# Designing a minibinder for a secretion system sorting domain

The target is a bacterial secretion system C-terminal sorting domain-containing protein.

Target sequence: MPSLFKSGQNYPNPFNPSTKIQYRIPNSGYVTLKIYDVLGEEVAALVNKEQAPGTYEINFNASNLTSGIYFYQLKSGNNIQVKKMMLLK

Starting minibinder: GVFDKIRRAERHAREMTRQLPIVLAAENENLKLLGILFYNGAMSRLRRAEEAAARGDLEAARENAEGFERQYRKYQKTLAEIQ

Backbone model:
């Protein structure tokens, strides 16, 4: 089935200080889920491991970050998804 | 020295700007967003390096010039994935 690699918008968004990111992996592989700030600096790495096919949910706690826009990048093999999140403390 | 690092960063910045149309035309919206993100981050670092050098803060200038090169490398990797 095409387009089974995907993530929805984080929820809640905006968030304070925690949000959930759900994603689906269609095939086994090495998965990364990284958070970048608006300057492209990596501020968190939430997933960095081999994962089996399935649906996953990751809690992101940004209590140590300043309010602003952040991006998450989900990557597995050649599949990549990037979404914008808003932290409002 | 630090001024040589800044001059190299300025050359790389011109290269990145020349390449930007490829990023903006990318069909993969995720790679396009990453390319734009790393482009903007690199330009911010270069501006801060130049400003620090102008006021004589050579440690800040070096740190920001090195930060520029990190964004430059991520930008080039993203561009390779687009092509």
């Amino acid at each position: 089935m095409p387009s089974l690699f995907k993530s929805g918008q984080n929820y809640p968004n905006p968030f304070n200080p925690s949000t959930k990111i759900q994603y689906r992996i269609p095939n086994s592989g090495y998965v990364t889920l990284k958070i970048y700030d608006v300057l492209g600096e990596e501020v968190a790495a939430l997933v960095n491991k081999e994962q089996a096919p399935g649906t996953y949910e990751i809690n992101f706690n940004a209590s140590n970050l300043t309010s602003g826009i952040y991006f998450y990048q989900l990557k597995s093999g050649n599949n990549i998804q990037v979404k914008k999140m808003m932290l409002l403390k | 020295g630090v001024f040589d690092k800044i001059r190299r960063a300025e050359r790389h910045a011109r290269e990145m700007t020349r390449q930007l149309p490829i990023v903006l035309a990318a069909e993969n919206e995720n790679l396009k967003l990453l390319g734009i993100l790393f482009y903007n981050g690199a330009m911010s670092r270069l501006r801060r390096a130049e400003e620090a050098a102008a006021r004589g803060d050579l440690e800040a200038a070096r740190e920001n010039a090195e930060g520029f090169e990190r964004q430059y490398r991520k930008y080039q990797k993203t561009l390779a994935e687009i092509q």

All structures and binding effects here are computed, and only experiments could confirm them.

## Leu37→Phe and Gln71→Leu

Problem: How does the binder fare with Leu37→Phe and Gln71→Leu, compared with the starting baseline?

Solution: The modelled interface deteriorates sharply, leaving no reliable placement. In the baseline, Leu37 on helix 2 rests against target Val38, Gly40 and Phe71, while Gln71 on helix 3 hydrogen-bonds to the target's Leu39 backbone. A ring may crowd the first site, and leucine's side chain cannot make that bond.

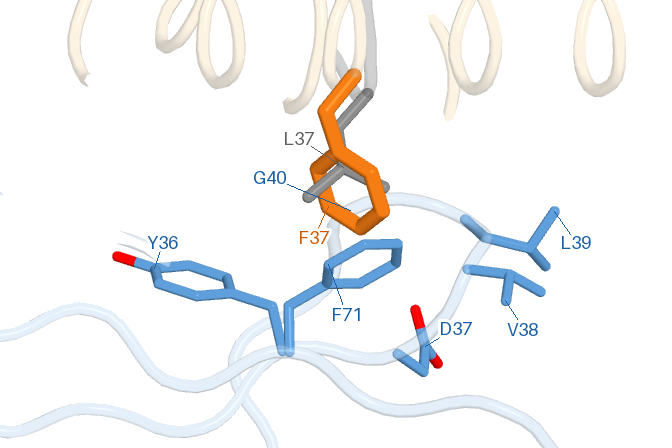
Leu37→Phe near target Val38, Gly40 and Phe71, with the old side chain gray, the new one orange and target residues blue. Here and below, any dashes link polar atoms that lie close in one sampled model; some don't hold up in repeat predictions, and the text doesn't count them.

## Phe38→Val and Gly41→Asn

Problem: What follows from Phe38→Val and Gly41→Asn on helix 2?

Solution: The mutant is far less likely to bind, by the model, and its position is uncertain. Valine probably covers target Tyr36 and Gly40 less well than Phe38 does. Asparagine also adds bulk where binder Gly41 skims target Leu39.

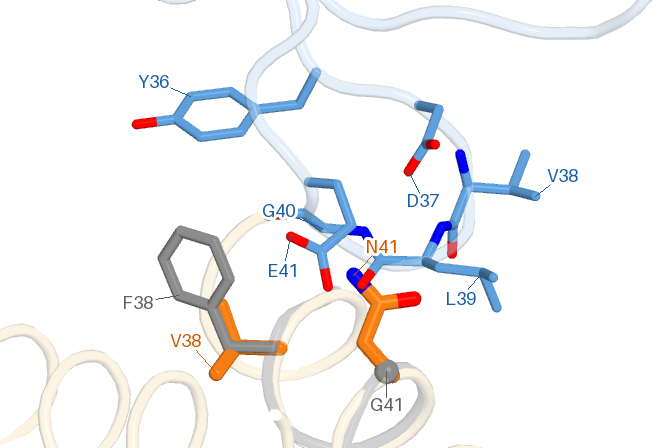
Phe38→Val and Gly41→Asn, overlaid on the baseline pose, near target Tyr36, Leu39 and Gly40.

## Leu37→Thr and Phe38→Leu

Problem: What do Leu37→Thr and Phe38→Leu do together?

Solution: They score far below the baseline, with no dependable docking. Both side chains shrink and threonine adds polarity, which plausibly weakens the hydrophobic cover over target Tyr36, Val38 and Phe71.

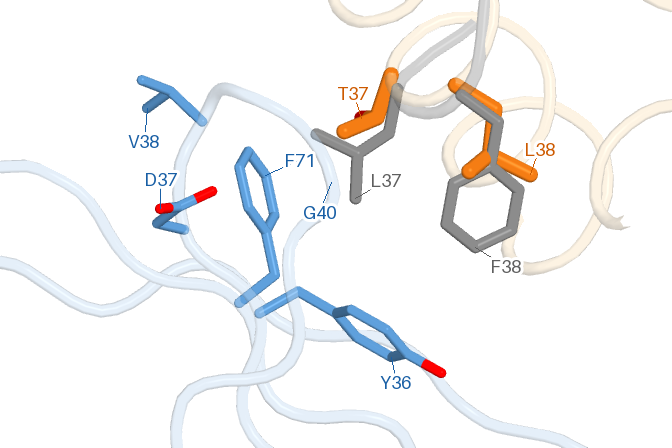
Leu37→Thr and Phe38→Leu, superimposed on the baseline pose, beside target Tyr36, Val38 and Phe71.

## Arg45→Ser and Gln71→Glu

Problem: How does the complex respond to Arg45→Ser and Gln71→Glu?

Solution: These substitutions are predicted to destabilize it greatly, and no trustworthy arrangement emerges. Serine cannot replace the salt bridge from helix 2's Arg45 to target Glu41. Glutamate, normally charged, cannot donate glutamine's hydrogen bond to the target backbone and may repel Glu41.

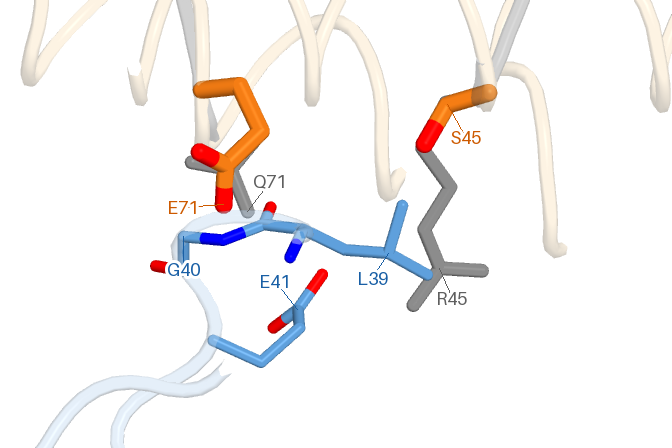
Arg45→Ser and Gln71→Glu, laid onto the baseline pose, near target Leu39 and Glu41.

## Phe3→Glu and Asn30→Ser

Problem: Where do Phe3→Glu on helix 1 and Asn30→Ser on helix 2 leave the design?

Solution: The modelled interface improves, and this mutant becomes the baseline. Asn30 hydrogen-bonds to the backbone of target strand residues Ile80 and Val82, whereas serine keeps the Val82 bond and still lies against Gln81. Neither residue at binder position 3 steadily touches the target, so the contacts do not explain the gain.

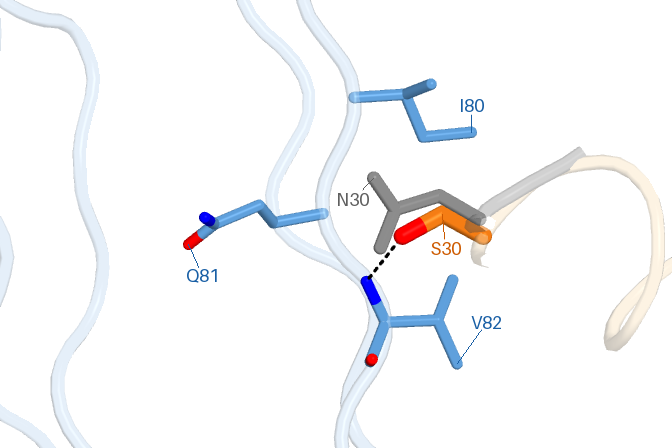
Asn30→Ser beside target Ile80, Gln81 and Val82.

## Arg45→Pro and Arg48→Leu

Problem: What is the effect of Arg45→Pro and Arg48→Leu on helix 2?

Solution: The mutant scores below the baseline. The salt bridge to target Glu41 disappears, as does Arg48's faint contact with target Leu39, and proline may distort the helix. Binder Gln71 settles against target Gly40, apparently without compensating.

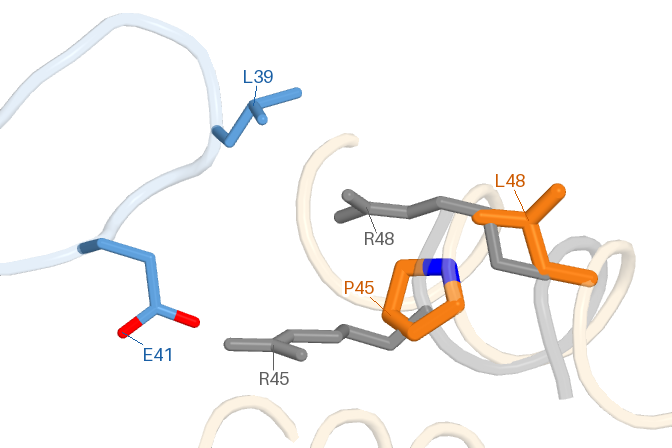
Arg45→Pro and Arg48→Leu near target Leu39 and Glu41.

## Leu34→Phe and Leu37→Ile

Problem: How do the hydrophobic swaps Leu34→Phe and Leu37→Ile turn out?

Solution: Binding becomes much less likely, by the model, which cannot place the binder with confidence. Leu34 normally meets target Val82, and Leu37 nestles among target Tyr36, Val38, Gly40 and Phe71. Both replacements are nonpolar, suggesting that shape matters at one or both sites.

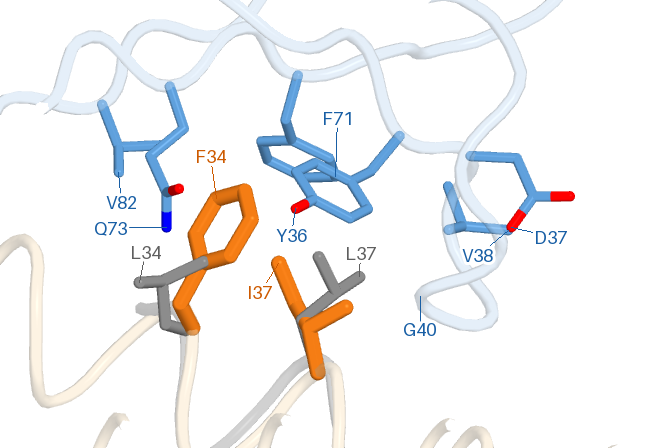
Leu34→Phe and Leu37→Ile with target Tyr36, Val38, Phe71 and Val82.

## Leu37→Phe and Gly41→Ala

Problem: What happens when Leu37→Phe accompanies Gly41→Ala?

Solution: The mutant falls far below the baseline in score and has no convincing bound position. Both substitutions add volume facing the target's Val38–Gly40 loop, possibly holding helix 2 away. Phe37 recurs from the first mutant, but is again not tested alone.

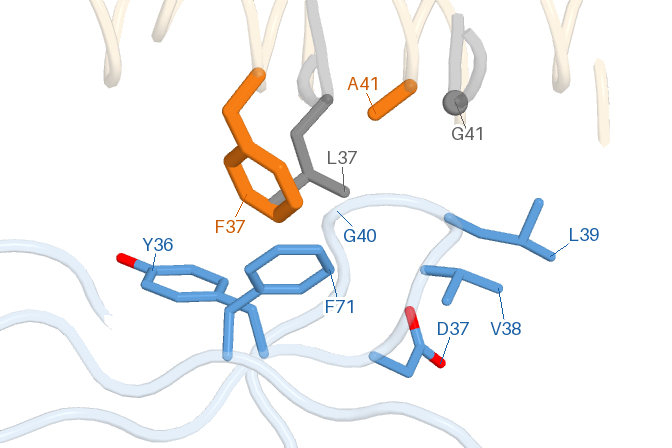
Leu37→Phe and Gly41→Ala near target Val38, Leu39, Gly40 and Phe71.

## Ser30→Ile and Arg48→Lys

Problem: How does a mutant with Ser30→Ile and Arg48→Lys compare?

Solution: Its modelled interface deteriorates severely, and the docking is unresolved. Isoleucine lacks the hydroxyl that lets Ser30 bond to the target's Val82 backbone. That seems the likelier cause, since lysine preserves the charge of Arg48, which only grazes target Leu39.

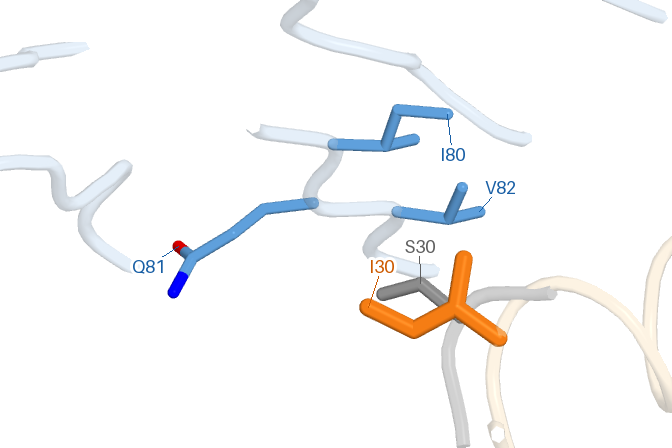
Ser30→Ile against target Ile80, Gln81 and Val82.

## Ser30→Gln and Leu33→Arg

Problem: What comes of Ser30→Gln with Leu33→Arg?

Solution: A large destabilization is predicted, with no credible pose. Glutamine can hydrogen-bond but may be too long for serine's place beside target Val82. Arginine brings charge to the nonpolar patch of target Phe71 and Val82 that helix 2's Leu33 covers.

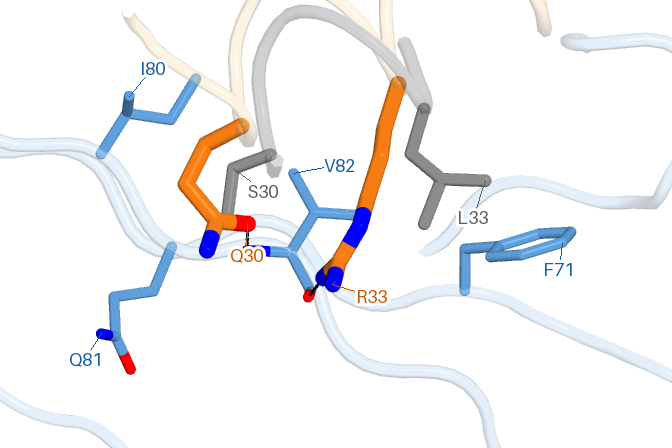
Ser30→Gln and Leu33→Arg near target Phe71, Gln81 and Val82.

## Ser30→Met and Gln71→Tyr

Problem: How does the model rate Ser30→Met and Gln71→Tyr?

Solution: They score far below the baseline, and the binder's placement is unreliable. Methionine cannot reproduce serine's bond to the target backbone. Tyrosine may crowd target Leu39, Gly40 and Glu41, which Gln71 only brushes in this baseline.

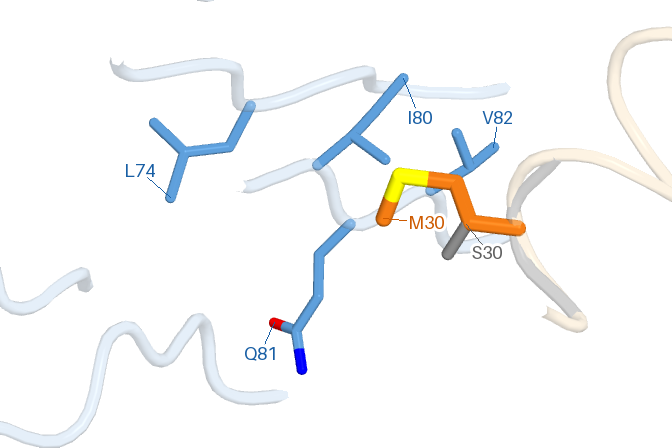
Ser30→Met, overlaid on the baseline pose, beside target Ile80, Gln81 and Val82.

## Leu31→Glu and Arg45→Leu

Problem: What do Leu31→Glu and Arg45→Leu on helix 2 change?

Solution: The mutant is less likely to bind, by the model. Glu31 largely gives up leucine's hydrophobic contact with target Ile80, and Leu45 trades the salt bridge for glancing contact with target Leu39 and Glu41. Binder Arg48 and Gln71 gain packing against that loop, seemingly too little to offset this.

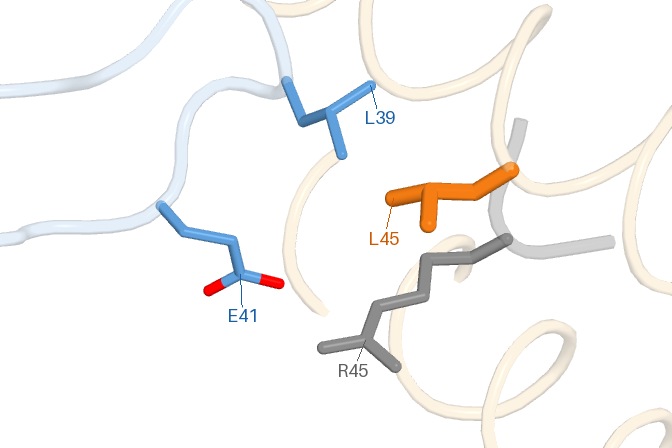
Arg45→Leu near target Leu39 and Glu41.

## Leu20→Tyr and Ser44→Thr

Problem: What results from Leu20→Tyr on helix 1 and Ser44→Thr on helix 2?

Solution: The modelled interface improves greatly, making this the new baseline. Ser44 scarcely reaches target Leu39, but threonine, with its extra methyl group, sits against it. Binder Gln71 also gains contact with target Gly40. Position 20 has no lasting target contact before or after, though an indirect contribution remains possible.

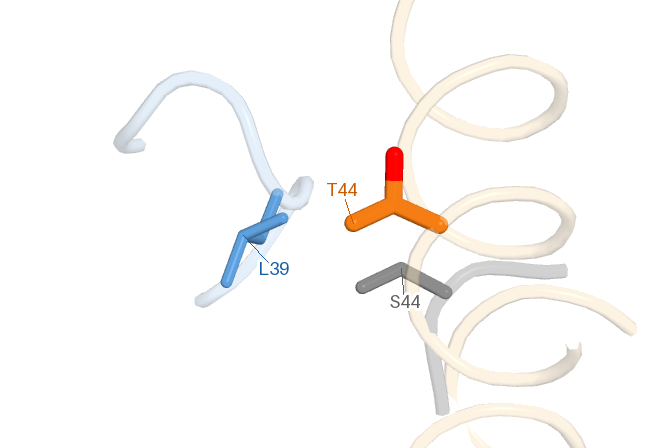
Ser44→Thr beside target Leu39.

## Ser30→Glu and Leu31→Ala

Problem: How does the new baseline take Ser30→Glu and Leu31→Ala?

Solution: The pair is predicted to destabilize the complex heavily, leaving no well-defined binding mode. Glutamate puts a longer, charged group where serine bonds to the target's Val82 backbone. Alanine probably falls short of target Ile80, which Leu31 covers.

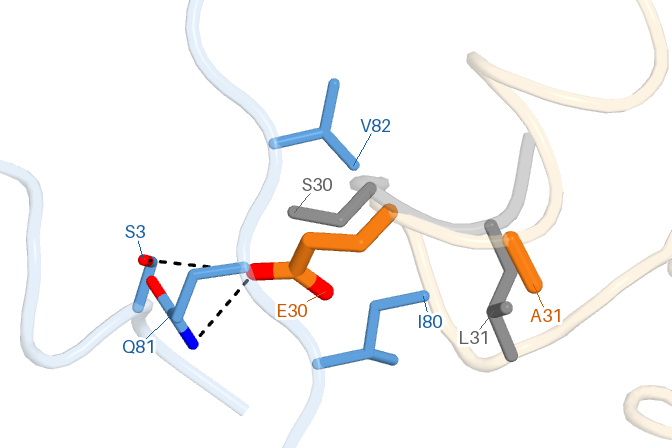
Ser30→Glu and Leu31→Ala near target Ile80, Gln81 and Val82.

## Phe38→Tyr and Lys74→Arg

Problem: What follows from Phe38→Tyr on helix 2 and Lys74→Arg on helix 3?

Solution: The mutant scores far below the baseline. Phe38's packing against target Tyr36 and Gly40 gives way to marginal contact with Tyr36 and Gln73, and Arg74 loses lysine's hydrogen bond to the Gly40 backbone. Binder Arg70's salt bridge to target Glu41 also goes, along with packing by binder Leu31 and Gln71, suggesting a wider shift.

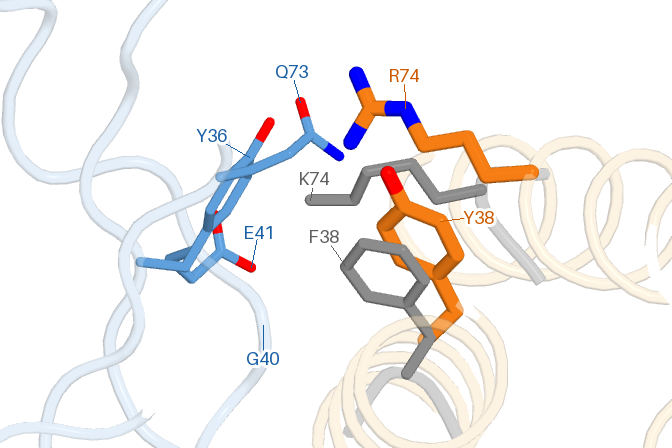
Phe38→Tyr and Lys74→Arg with target Tyr36, Gly40, Glu41 and Gln73.

## Ser30→Asn and Arg45→Tyr

Problem: What does the model make of Ser30→Asn and Arg45→Tyr?

Solution: Binding is predicted to be more likely, and the mutant becomes the baseline. The restored Asn30 keeps the hydrogen bond to the target's Val82 backbone and adds one to Ile80's. Tyr45 replaces the salt bridge with a hydrogen bond to target Glu41 while lying against it and Leu39. Either substitution could account for the gain.

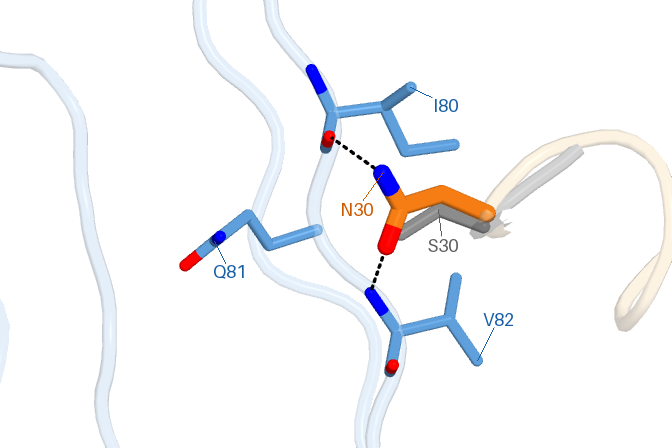
Ser30→Asn alongside target Ile80, Gln81 and Val82.

## Leu33→Met and Leu37→Asn

Problem: How do Leu33→Met and Leu37→Asn affect the complex?

Solution: The modelled interface deteriorates drastically, with no reliable pose. Methionine might retain Leu33's hydrophobic contact with target Val82. Asparagine seems the harsher change, bringing a polar amide to Leu37's site among target Tyr36, Val38 and Phe71.

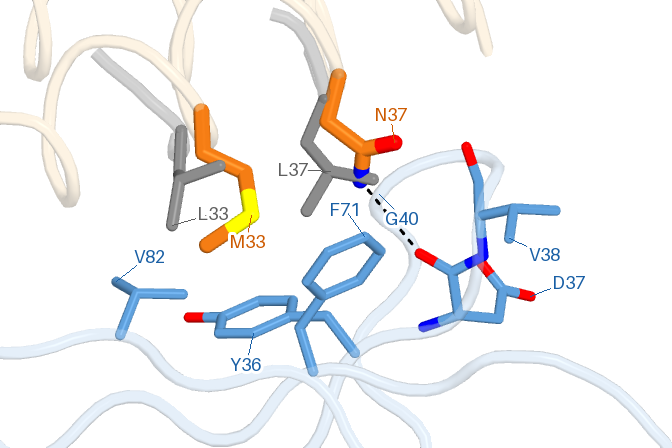
Leu33→Met and Leu37→Asn near target Tyr36, Val38, Phe71 and Val82.

## What the target wants from a binder

The best design is the Ser30→Asn, Arg45→Tyr mutant, which scores far above the start with a confidently modelled interface. Its net substitutions are Phe3→Glu, Leu20→Tyr, Ser44→Thr and Arg45→Tyr.

Final sequence: GVEDKIRRAERHAREMTRQYPIVLAAENENLKLLGILFYNGAMTYLRRAEEAAARGDLEAARENAEGFERQYRKYQKTLAEIQ

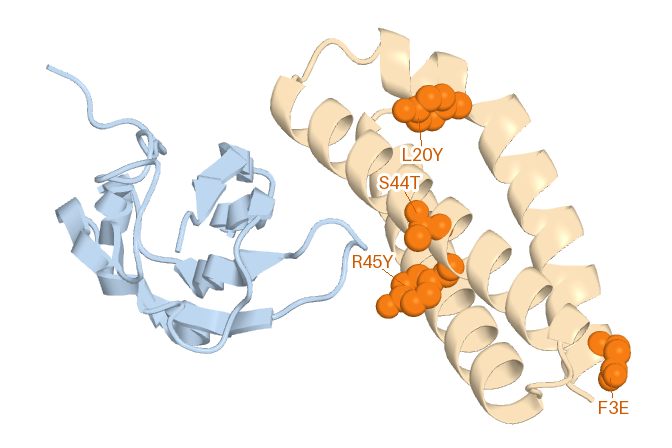
The final complex, with the target pale blue, the binder pale orange and side chains that differ from the start as orange spheres.

Because substitutions come in pairs, preferences at single positions are inferences. On helix 2, the predictions favor a compact hydrogen-bonding residue, Asn or Ser, at position 30 against the target's Ile80–Val82 backbone. They favor leucines at 31, 33, 34 and 37, with Phe38, to cover target Ile80, Val82, Phe71, Val38 and Tyr36.

Beside target Leu39 and Glu41, they favor keeping Gly41, with Thr44 for packing and a long side chain with a polar tip, Tyr or Arg, at 45. On helix 3, Arg70 and Gln71 engage target Glu41, Lys74 bonds to the Gly40 backbone, and Glu81 pairs with target Lys75, although binder Lys77 puts a like charge nearby.

The predictions argue against bulky or long residues at 30, any tested replacement for Leu37 or Phe38, added charge on the hydrophobic face, and losing position 45's polar link to target Glu41.